The target is a bacterial RES domain-containing protein.

Target sequence: MPVAWRITKKNHATNPFDGEGARLYGSRWSTPGTRVAFASESLSLATLEVVVHLLSSSPLASYVVFTVEFSEKLVQDHDPLPKNWRSFPAPPATQAMGDVWINSNSSVLLRVPSVIVVREYNFLINPMHHDFPKLIISGPMPLDVDARVFEARK
Starting binder sequence: SDDEFLQARARAPDGDFSPEQVREIREALLRRFPRHAELFDGDLSIEEQKEPVIEILHARYGGI

Predicted complex (target, then binder):
Amino acid sequence: MPVAWRITKKNHATNPFDGEGARLYGSRWSTPGTRVAFASESLSLATLEVVVHLLSSSPLASYVVFTVEFSEKLVQDHDPLPKNWRSFPAPPATQAMGDVWINSNSSVLLRVPSVIVVREYNFLINPMHHDFPKLIISGPMPLDVDARVFEARK
Amino acid sequence: SDDEFLQARARAPDGDFSPEQVREIREALLRRFPRHAELFDGDLSIEEQKEPVIEILHARYGGI
């Protein structure tokens, strides 16, 4: 079974897949108001997603890891991307794609490219989907990476 | 522009913003994304506002 990886802060670790962050703040792939959780196809990609933004200045010990095991049959691939999918701020067009996917309720997982490593993939997770209980979630575990990964930004 | 300013702040190496920086970023975020104003309703100190400011920067100008 494929495995995806999610890194969260310890103080958010009680409900790591409830989509509350995206509901409050939005995301690249959804507008505020919609619950979406995220995971990366590898721990190294998940780590890069943390370290490239200002929140990565938090100490390594403040993070925990979850794994999500799933059947590939639960995964939908994204529709063709808008030209500006890599823009900052996150463009309305990619947010609409995730909103449409959530509202369609067509799958529990949507595979989307990472804007950080564009040949690799992240997963959107719909915590309200009827297939969500089929996901095998494990953790929390320590984020056990070399401390130089967090120090390299200084 | 607000986008240029916010993008630069989202890319700051350690993200250890002073209280004045938190206020400046919050003001720019609320001009750019006025619907986030509800996250600052209530009697929040500037220190309590730091986390929502950082989270919005991540959500709008970060990865995923």

Every structure and every outcome discussed here is computed from models and their interface scores; none is measured in an experiment.

The first trial makes three changes to the starting design, which serves as the first parent sequence: H36K, H58Y and A59T. The triple variant, set against the parent sequence, is predicted to be a far weaker binder of the target, so the parent stays as it is. In the parent, the binder's His36 (helix 3) and Ala59 (helix 4) pack on the target's Tyr25, while His58 (helix 4) both packs on and hydrogen-bonds to the target's His53. With the changes in place, the model no longer settles on a trustworthy arrangement for any of the three. One plausible reason is that Lys36 brings a charge to a spot where the parent packs against an aromatic ring, but the three changes cannot be separated.

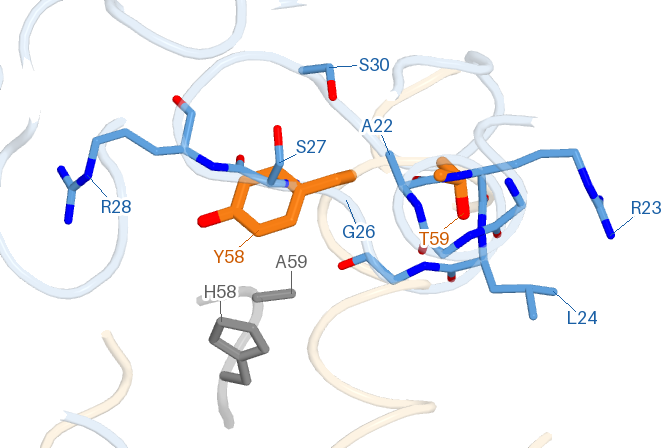
Close-up of H58Y and A59T laid onto the earlier design's pose, with old side chains in gray, new ones in orange and target residues, including Tyr25 and Arg28, in blue. In every panel, a dashed line is a polar contact in that particular model; a bond that most other predictions lack is treated as absent in the text.

The second trial makes a single change, G63D. Introduced into the parent sequence, it produces a large predicted loss in binding to the target, and the parent is kept. Gly63 lies in the binder's C-terminal loop, where its backbone hydrogen-bonds to the target's Arg28. An aspartate might look attractive beside an arginine, yet the model finds no reliable placement for Asp63. Perhaps the loop depends on the backbone freedom that only glycine offers; opposite charge alone does not rescue it.

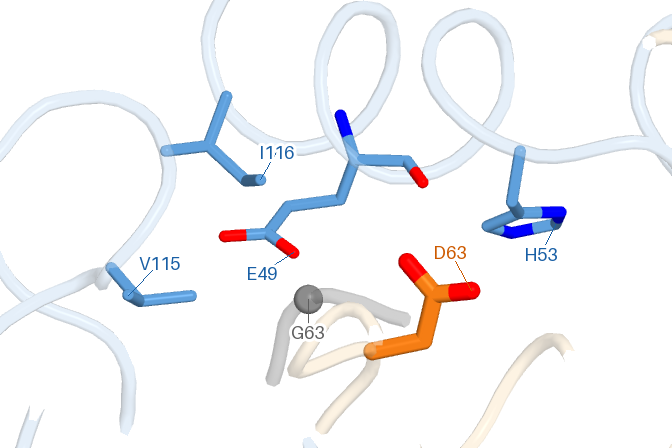
Close-up of G63D laid onto the earlier design's pose, with target residues Glu49, His53, Val115 and Ile116.

The third trial combines P13E, R32M and F33I. Predicted outcome: a large loss of affinity. The parent sequence is unchanged. Pro13, in a loop, offers a backbone hydrogen bond to the target's Arg153; Arg32, at helix 2, only grazes the target's Pro89; and Phe33, in the next loop, packs on that same Pro89. None of the replacements has a dependable position in the model. Ile33 gives up the flat aromatic face that rested on the proline, which may contribute, though the trial cannot assign the blame.

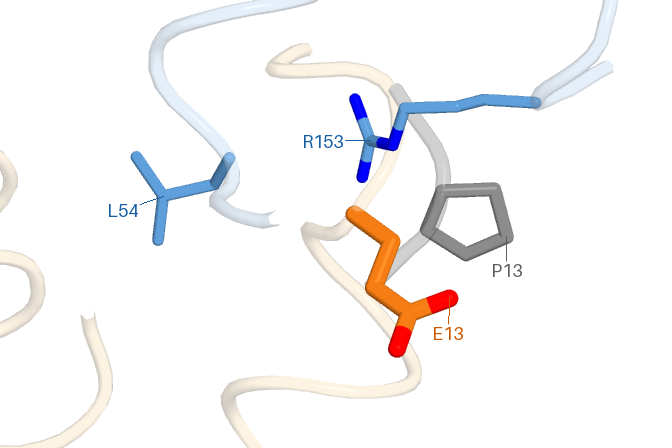
Close-up of P13E laid onto the earlier design's pose, with target residues Leu54 and Arg153.

In the fourth trial the binder is altered by R11I, L39N and A59E. Its predicted grip on the target is much loosened, and the parent sequence carries on. Arg11 (helix 1) makes only slight contact with the target's Phe88. Leu39 (helix 3) packs on the target's Leu24 and Tyr25, and Ala59 (helix 4) also packs on Tyr25. Asn39 and Glu59 would put a polar group and a charge where the parent has small or greasy side chains, a likely mismatch. Again, the model gives no firm view of the new contacts.

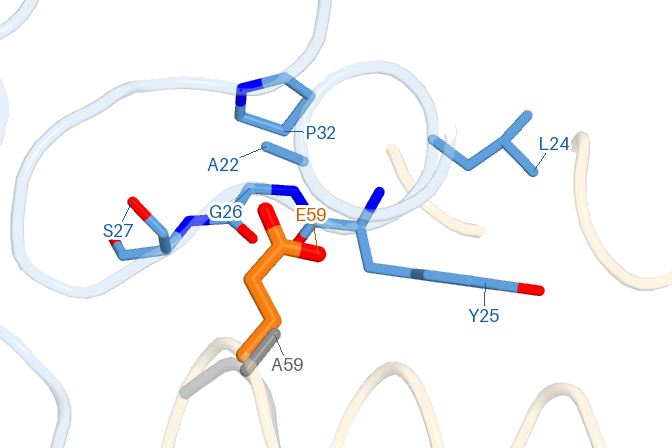
Close-up of A59E laid onto the earlier design's pose, with target residues including Leu24, Tyr25 and Pro32.

The fifth trial brings in L39M, I54L and E55D. Benchmarked against the parent sequence, the variant is predicted to rank far lower for binding, so nothing is carried forward. On the parent, Leu39 packs on the target's Leu24 and Tyr25, Ile54 (helix 4) on the target's Leu54 and Leu55, and Glu55 (helix 4) on Tyr25. All three replacements are chemically close to the originals, yet their placement in the model cannot be trusted. The contacts do not explain so large a drop.

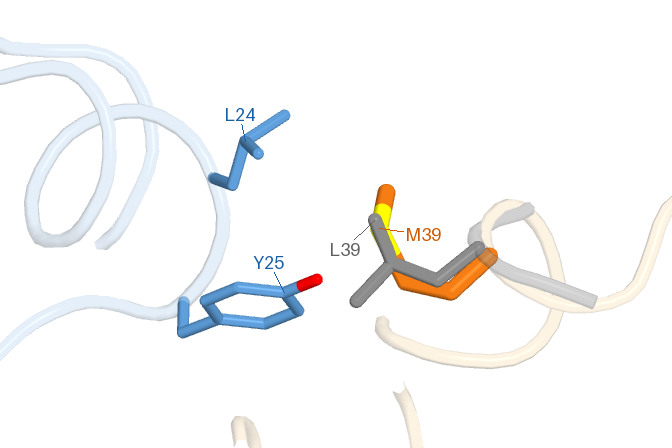
Close-up of L39M, with target residues Leu24 and Tyr25.

The sixth trial returns to position 55 with one change, E55M. This variant, set against the parent sequence, is predicted to be a stronger binder of the target, and it becomes the new parent. Glu55 packs on the target's Tyr25, and Met55 does the same. What differs is the character of the side chain: an uncharged, greasy methionine probably suits an aromatic neighbor better than a carboxylate does. Nearby, the backbone hydrogen bond to the target's Arg28 passes from Gly63 to Ile64. Because the change stands alone, the predicted gain belongs to it.

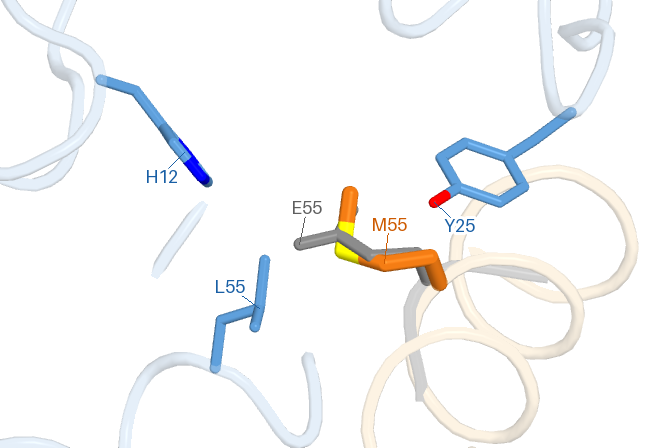
Close-up of E55M, with target residues His12, Tyr25 and Leu55.

The seventh trial pairs A12S with H36Y. Introduced into the parent sequence, the pair produces a predicted gain in binding to the target, and both changes are carried forward. Ala12, in a loop, loses its backbone hydrogen bond to the target's Arg153, and Ser12 merely brushes the target's Leu54 and Leu55. At position 36, the histidine's packing on the target's Tyr25 and Pro32 is kept by tyrosine, whose side chain adds a hydrogen bond to the backbone of Tyr25. The binder's Arg60 also gains a side-chain hydrogen bond to the backbone of the target's Ala90. Tyr36 offers the more obvious explanation, but the pair was never split.

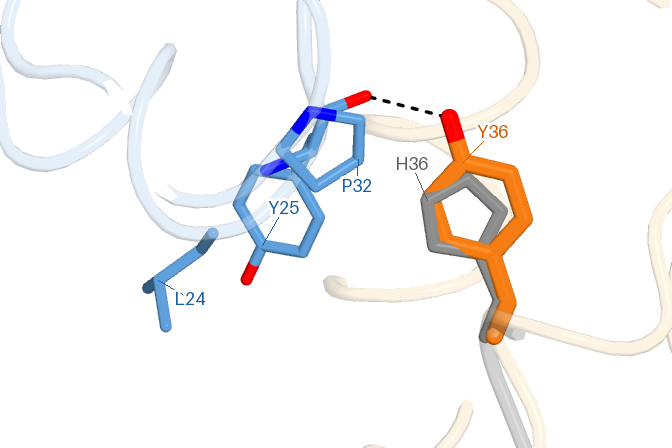
Close-up of H36Y, with target residues Leu24, Tyr25 and Pro32.

The eighth trial joins F17M to L39V. Predicted outcome: loss of affinity, and the parent sequence stays. Phe17, in a loop, had only a light touch on the target's Leu55, and Met17 holds no lasting contact. Leu39 packs on the target's Tyr25, whereas Val39 just skims it and Leu24. Valine's shorter side chain may reach too little of the ring. The binder's Arg35 also loses its side-chain hydrogen bond to the backbone of the target's Pro32.

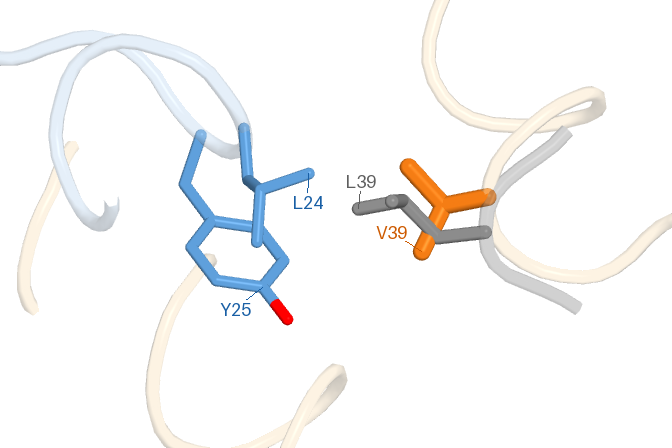
Close-up of L39V, with target residues Leu24 and Tyr25.

In the ninth trial the binder is altered by P52R alone. Its predicted grip on the target is kept about as it was, and the parent sequence is retained. Pro52, in helix 4, has slight contact with the target's Tyr25, and so does Arg52. The same Arg35 hydrogen bond to Pro32 disappears here, without a clear predicted cost. A position that touches the target so lightly may simply have little influence.

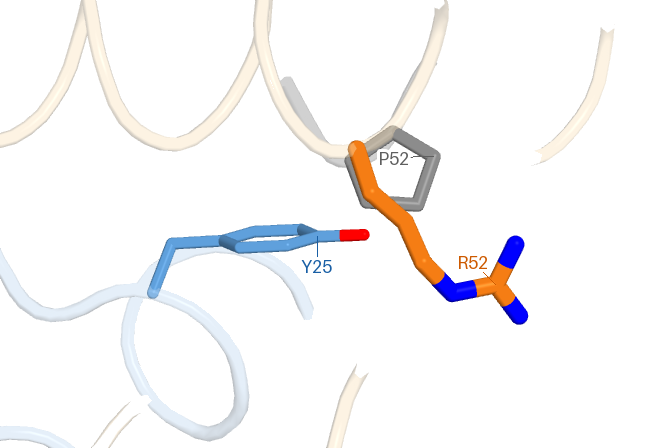
Close-up of P52R, with target residue Tyr25.

The tenth trial sets R11F and G15P alongside P52R. Benchmarked against the parent sequence, this variant is predicted to rank lower for binding, and it is set aside. Phe11 gains packing on the target's His53 and Phe88, where Arg11 had little contact. Gly15, in a loop, shares a backbone-to-backbone hydrogen bond with the target's Leu55; Pro15 loses it and lightly touches Leu54, Leu55 and Ser56. Arg52 was neutral by itself, so the drop more likely involves the other two changes, or the combination. Extra aromatic contact at position 11 is evidently not enough to offset it.

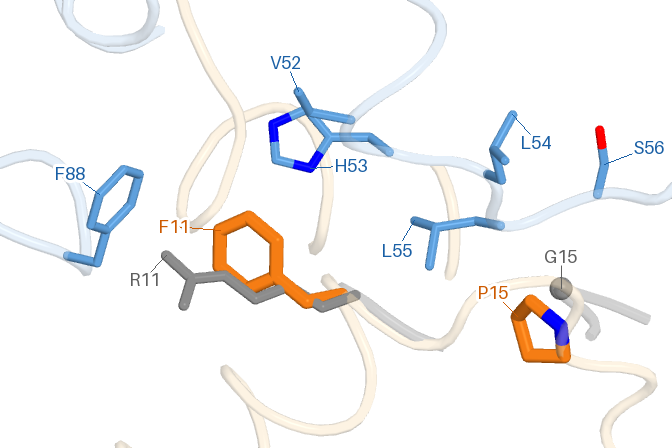
Close-up of R11F and G15P, with target residues including His53, Leu55 and Phe88.

The eleventh trial makes P52I and L57Y together. The variant, set against the parent sequence, is predicted to be a far weaker binder of the target, and the parent remains. Ile52 touches the target's Tyr25 as lightly as Pro52 did, and Tyr57 (helix 4) packs on the target's Leu55 just as Leu57 did. Elsewhere, the binder's Asp3 no longer packs on Pro89, and Arg60 loses a hydrogen bond to Gln95. Gln7 exchanges its packing on Phe88 for a hydrogen bond to that residue's backbone, and Phe17 now packs on Leu55. These mixed shifts do not account for the size of the loss.

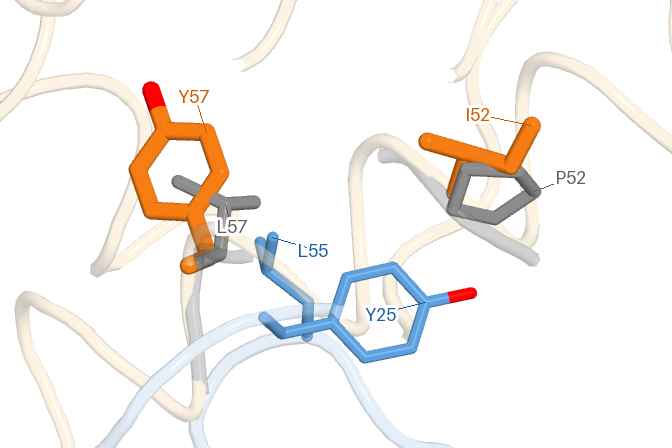
Close-up of P52I and L57Y, with target residues Tyr25 and Leu55.

The twelfth trial tests G15P by itself. Introduced into the parent sequence, it produces no clear net change in predicted binding to the target, and the parent is kept. The backbone hydrogen bond with the target's Leu55 is lost, but Pro15 now packs on the target's Ser57, which may compensate. With G15P and P52R each neutral alone, suspicion in the earlier triple variant shifts toward R11F, though an unfavorable combination remains possible.

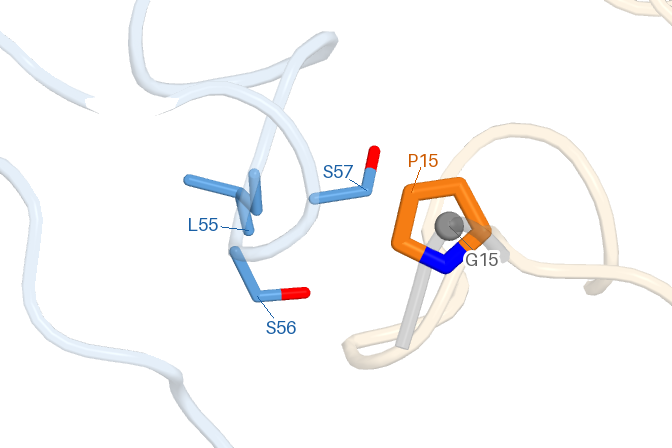
Close-up of G15P, with target residues Leu55, Ser56 and Ser57.

The thirteenth trial combines L39I and I64K. Predicted outcome: a large loss of affinity, so the parent sequence stands. Ile39 still packs on the target's Tyr25. Ile64, at the binder's C-terminal end, packs on the target's Phe38, Glu49 and Asn122 and has backbone hydrogen bonds to Arg28, Glu49 and Val115. Lys64 keeps the packing on Phe38 and Glu49 and a backbone bond with Arg28, but loses the rest. Its positive charge also sits close to the target's Arg6, a likely source of repulsion.

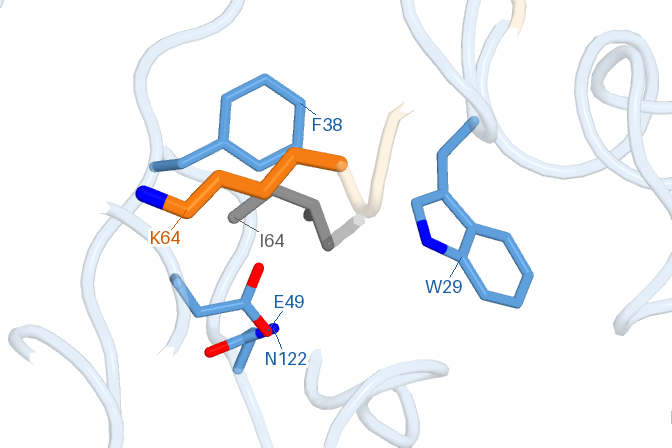
Close-up of I64K, with target residues Trp29, Phe38, Glu49 and Asn122.

In the fourteenth trial the binder is altered by R9K, F33W and R35I. Its predicted grip on the target is tightened, and all three changes enter the new parent sequence. Lys9 (helix 1), like Arg9 before it, is barely in contact. Trp33 packs on the target's Pro89 as Phe33 did, with a larger aromatic surface. Ile35 (helix 3) keeps the packing on the target's Pro32 but gives up arginine's hydrogen bond to that residue's backbone. Several contacts at Gln7, Arg60 and Gly62 vanish too. Nonpolar surface against the two prolines may outweigh these losses, but the credit is shared.

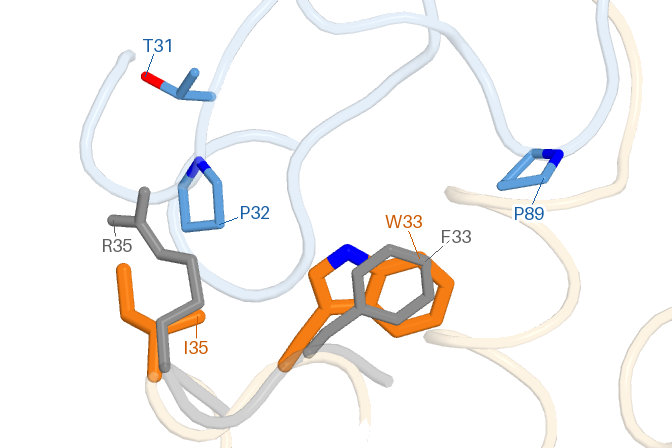
Close-up of F33W and R35I, with target residues Thr31, Pro32 and Pro89.

The fifteenth trial introduces D3N, R11L and I56F. Benchmarked against the parent sequence, the variant is predicted to rank far lower for binding, and the parent is retained. Asn3 (helix 1) grazes the target's Phe88 and Pro89, where Asp3 packed on Pro89. Leu11 gains a backbone hydrogen bond to Arg153. Phe56 (helix 4) still packs on the target's Tyr25, as Ile56 did, but Tyr36 loses both its packing and its hydrogen bond there, and Ile35 comes away from Pro32. The bulkier Phe56 may be crowding its neighbors.

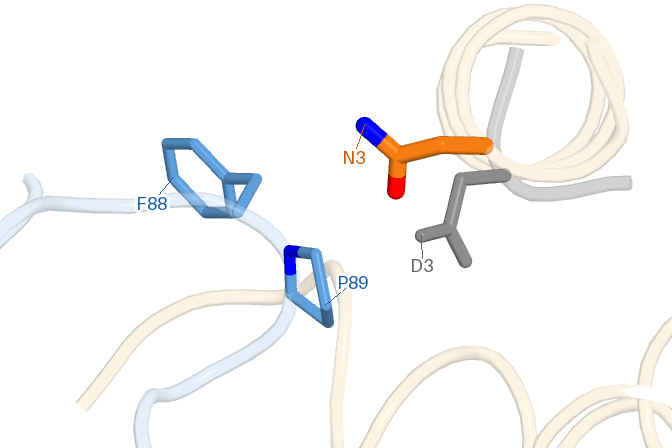
Close-up of D3N, with target residues Phe88 and Pro89.

The sixteenth trial makes Q7K, R11V and I56N. The variant, set against the parent sequence, is predicted to be a far weaker binder of the target, and it is not adopted. Gln7 and Arg11, both in helix 1, only skim the target's Phe88, while Ile56 packs on Tyr25. No new contact can be read with confidence. Replacing greasy Ile56 with polar Asn56 is a reasonable suspect, but not a proven one.

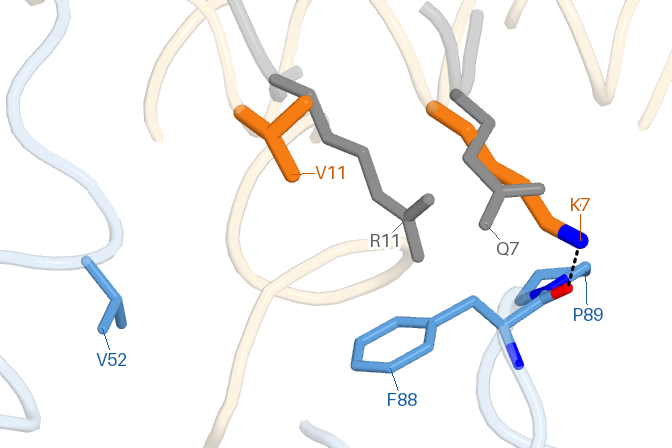
Close-up of Q7K and R11V laid among target residues Val52, Phe88 and Pro89.

The best design is therefore the parent sequence left by the fourteenth trial. It carries R9K, A12S, F33W, R35I, H36Y and E55M, and is predicted to bind far better than the starting design.

Final binder sequence: SDDEFLQAKARSPDGDFSPEQVREIREALLRRWPIYAELFDGDLSIEEQKEPVIMILHARYGGI

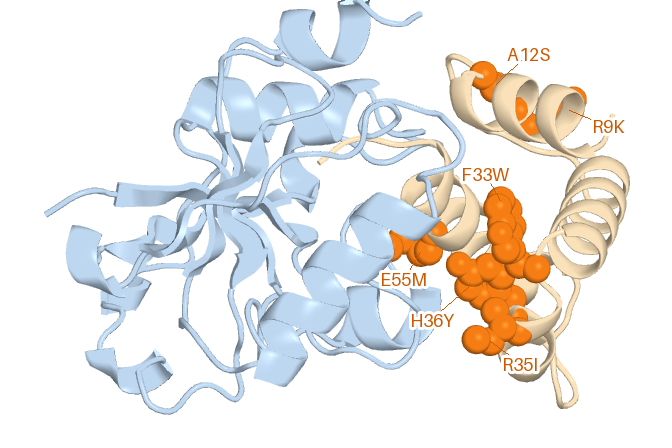
The whole final complex, with the target in pale blue, the binder in pale orange and the side chains that differ from the start as orange spheres.

What does this target want from a binder? The predictions favor a snug, largely nonpolar surface around the target's Tyr25, built from Tyr36, Leu39, Met55, Ile56 and Ala59. Met55 has the clearest support, since it was tested alone; Tyr36 also offers a hydrogen bond, but arrived with Ser12. Leu39 is best left alone: asparagine, methionine, valine and isoleucine all appear in losing variants, though never by themselves. Around the prolines, the predictions favor Trp33 on Pro89 and Ile35 on Pro32, with the credit shared. At the edges, they favor keeping His58 against His53, Ile64 in its pocket of contacts near Phe38, and Gly63, whose replacement by aspartate was costly on its own. Positions 15 and 52 tolerate the single changes G15P and P52R, so they promise little. The things to avoid are charged or polar side chains facing Tyr25, a lysine at position 64 near Arg6, and the assumption that a similar side chain, or one more contact, must help.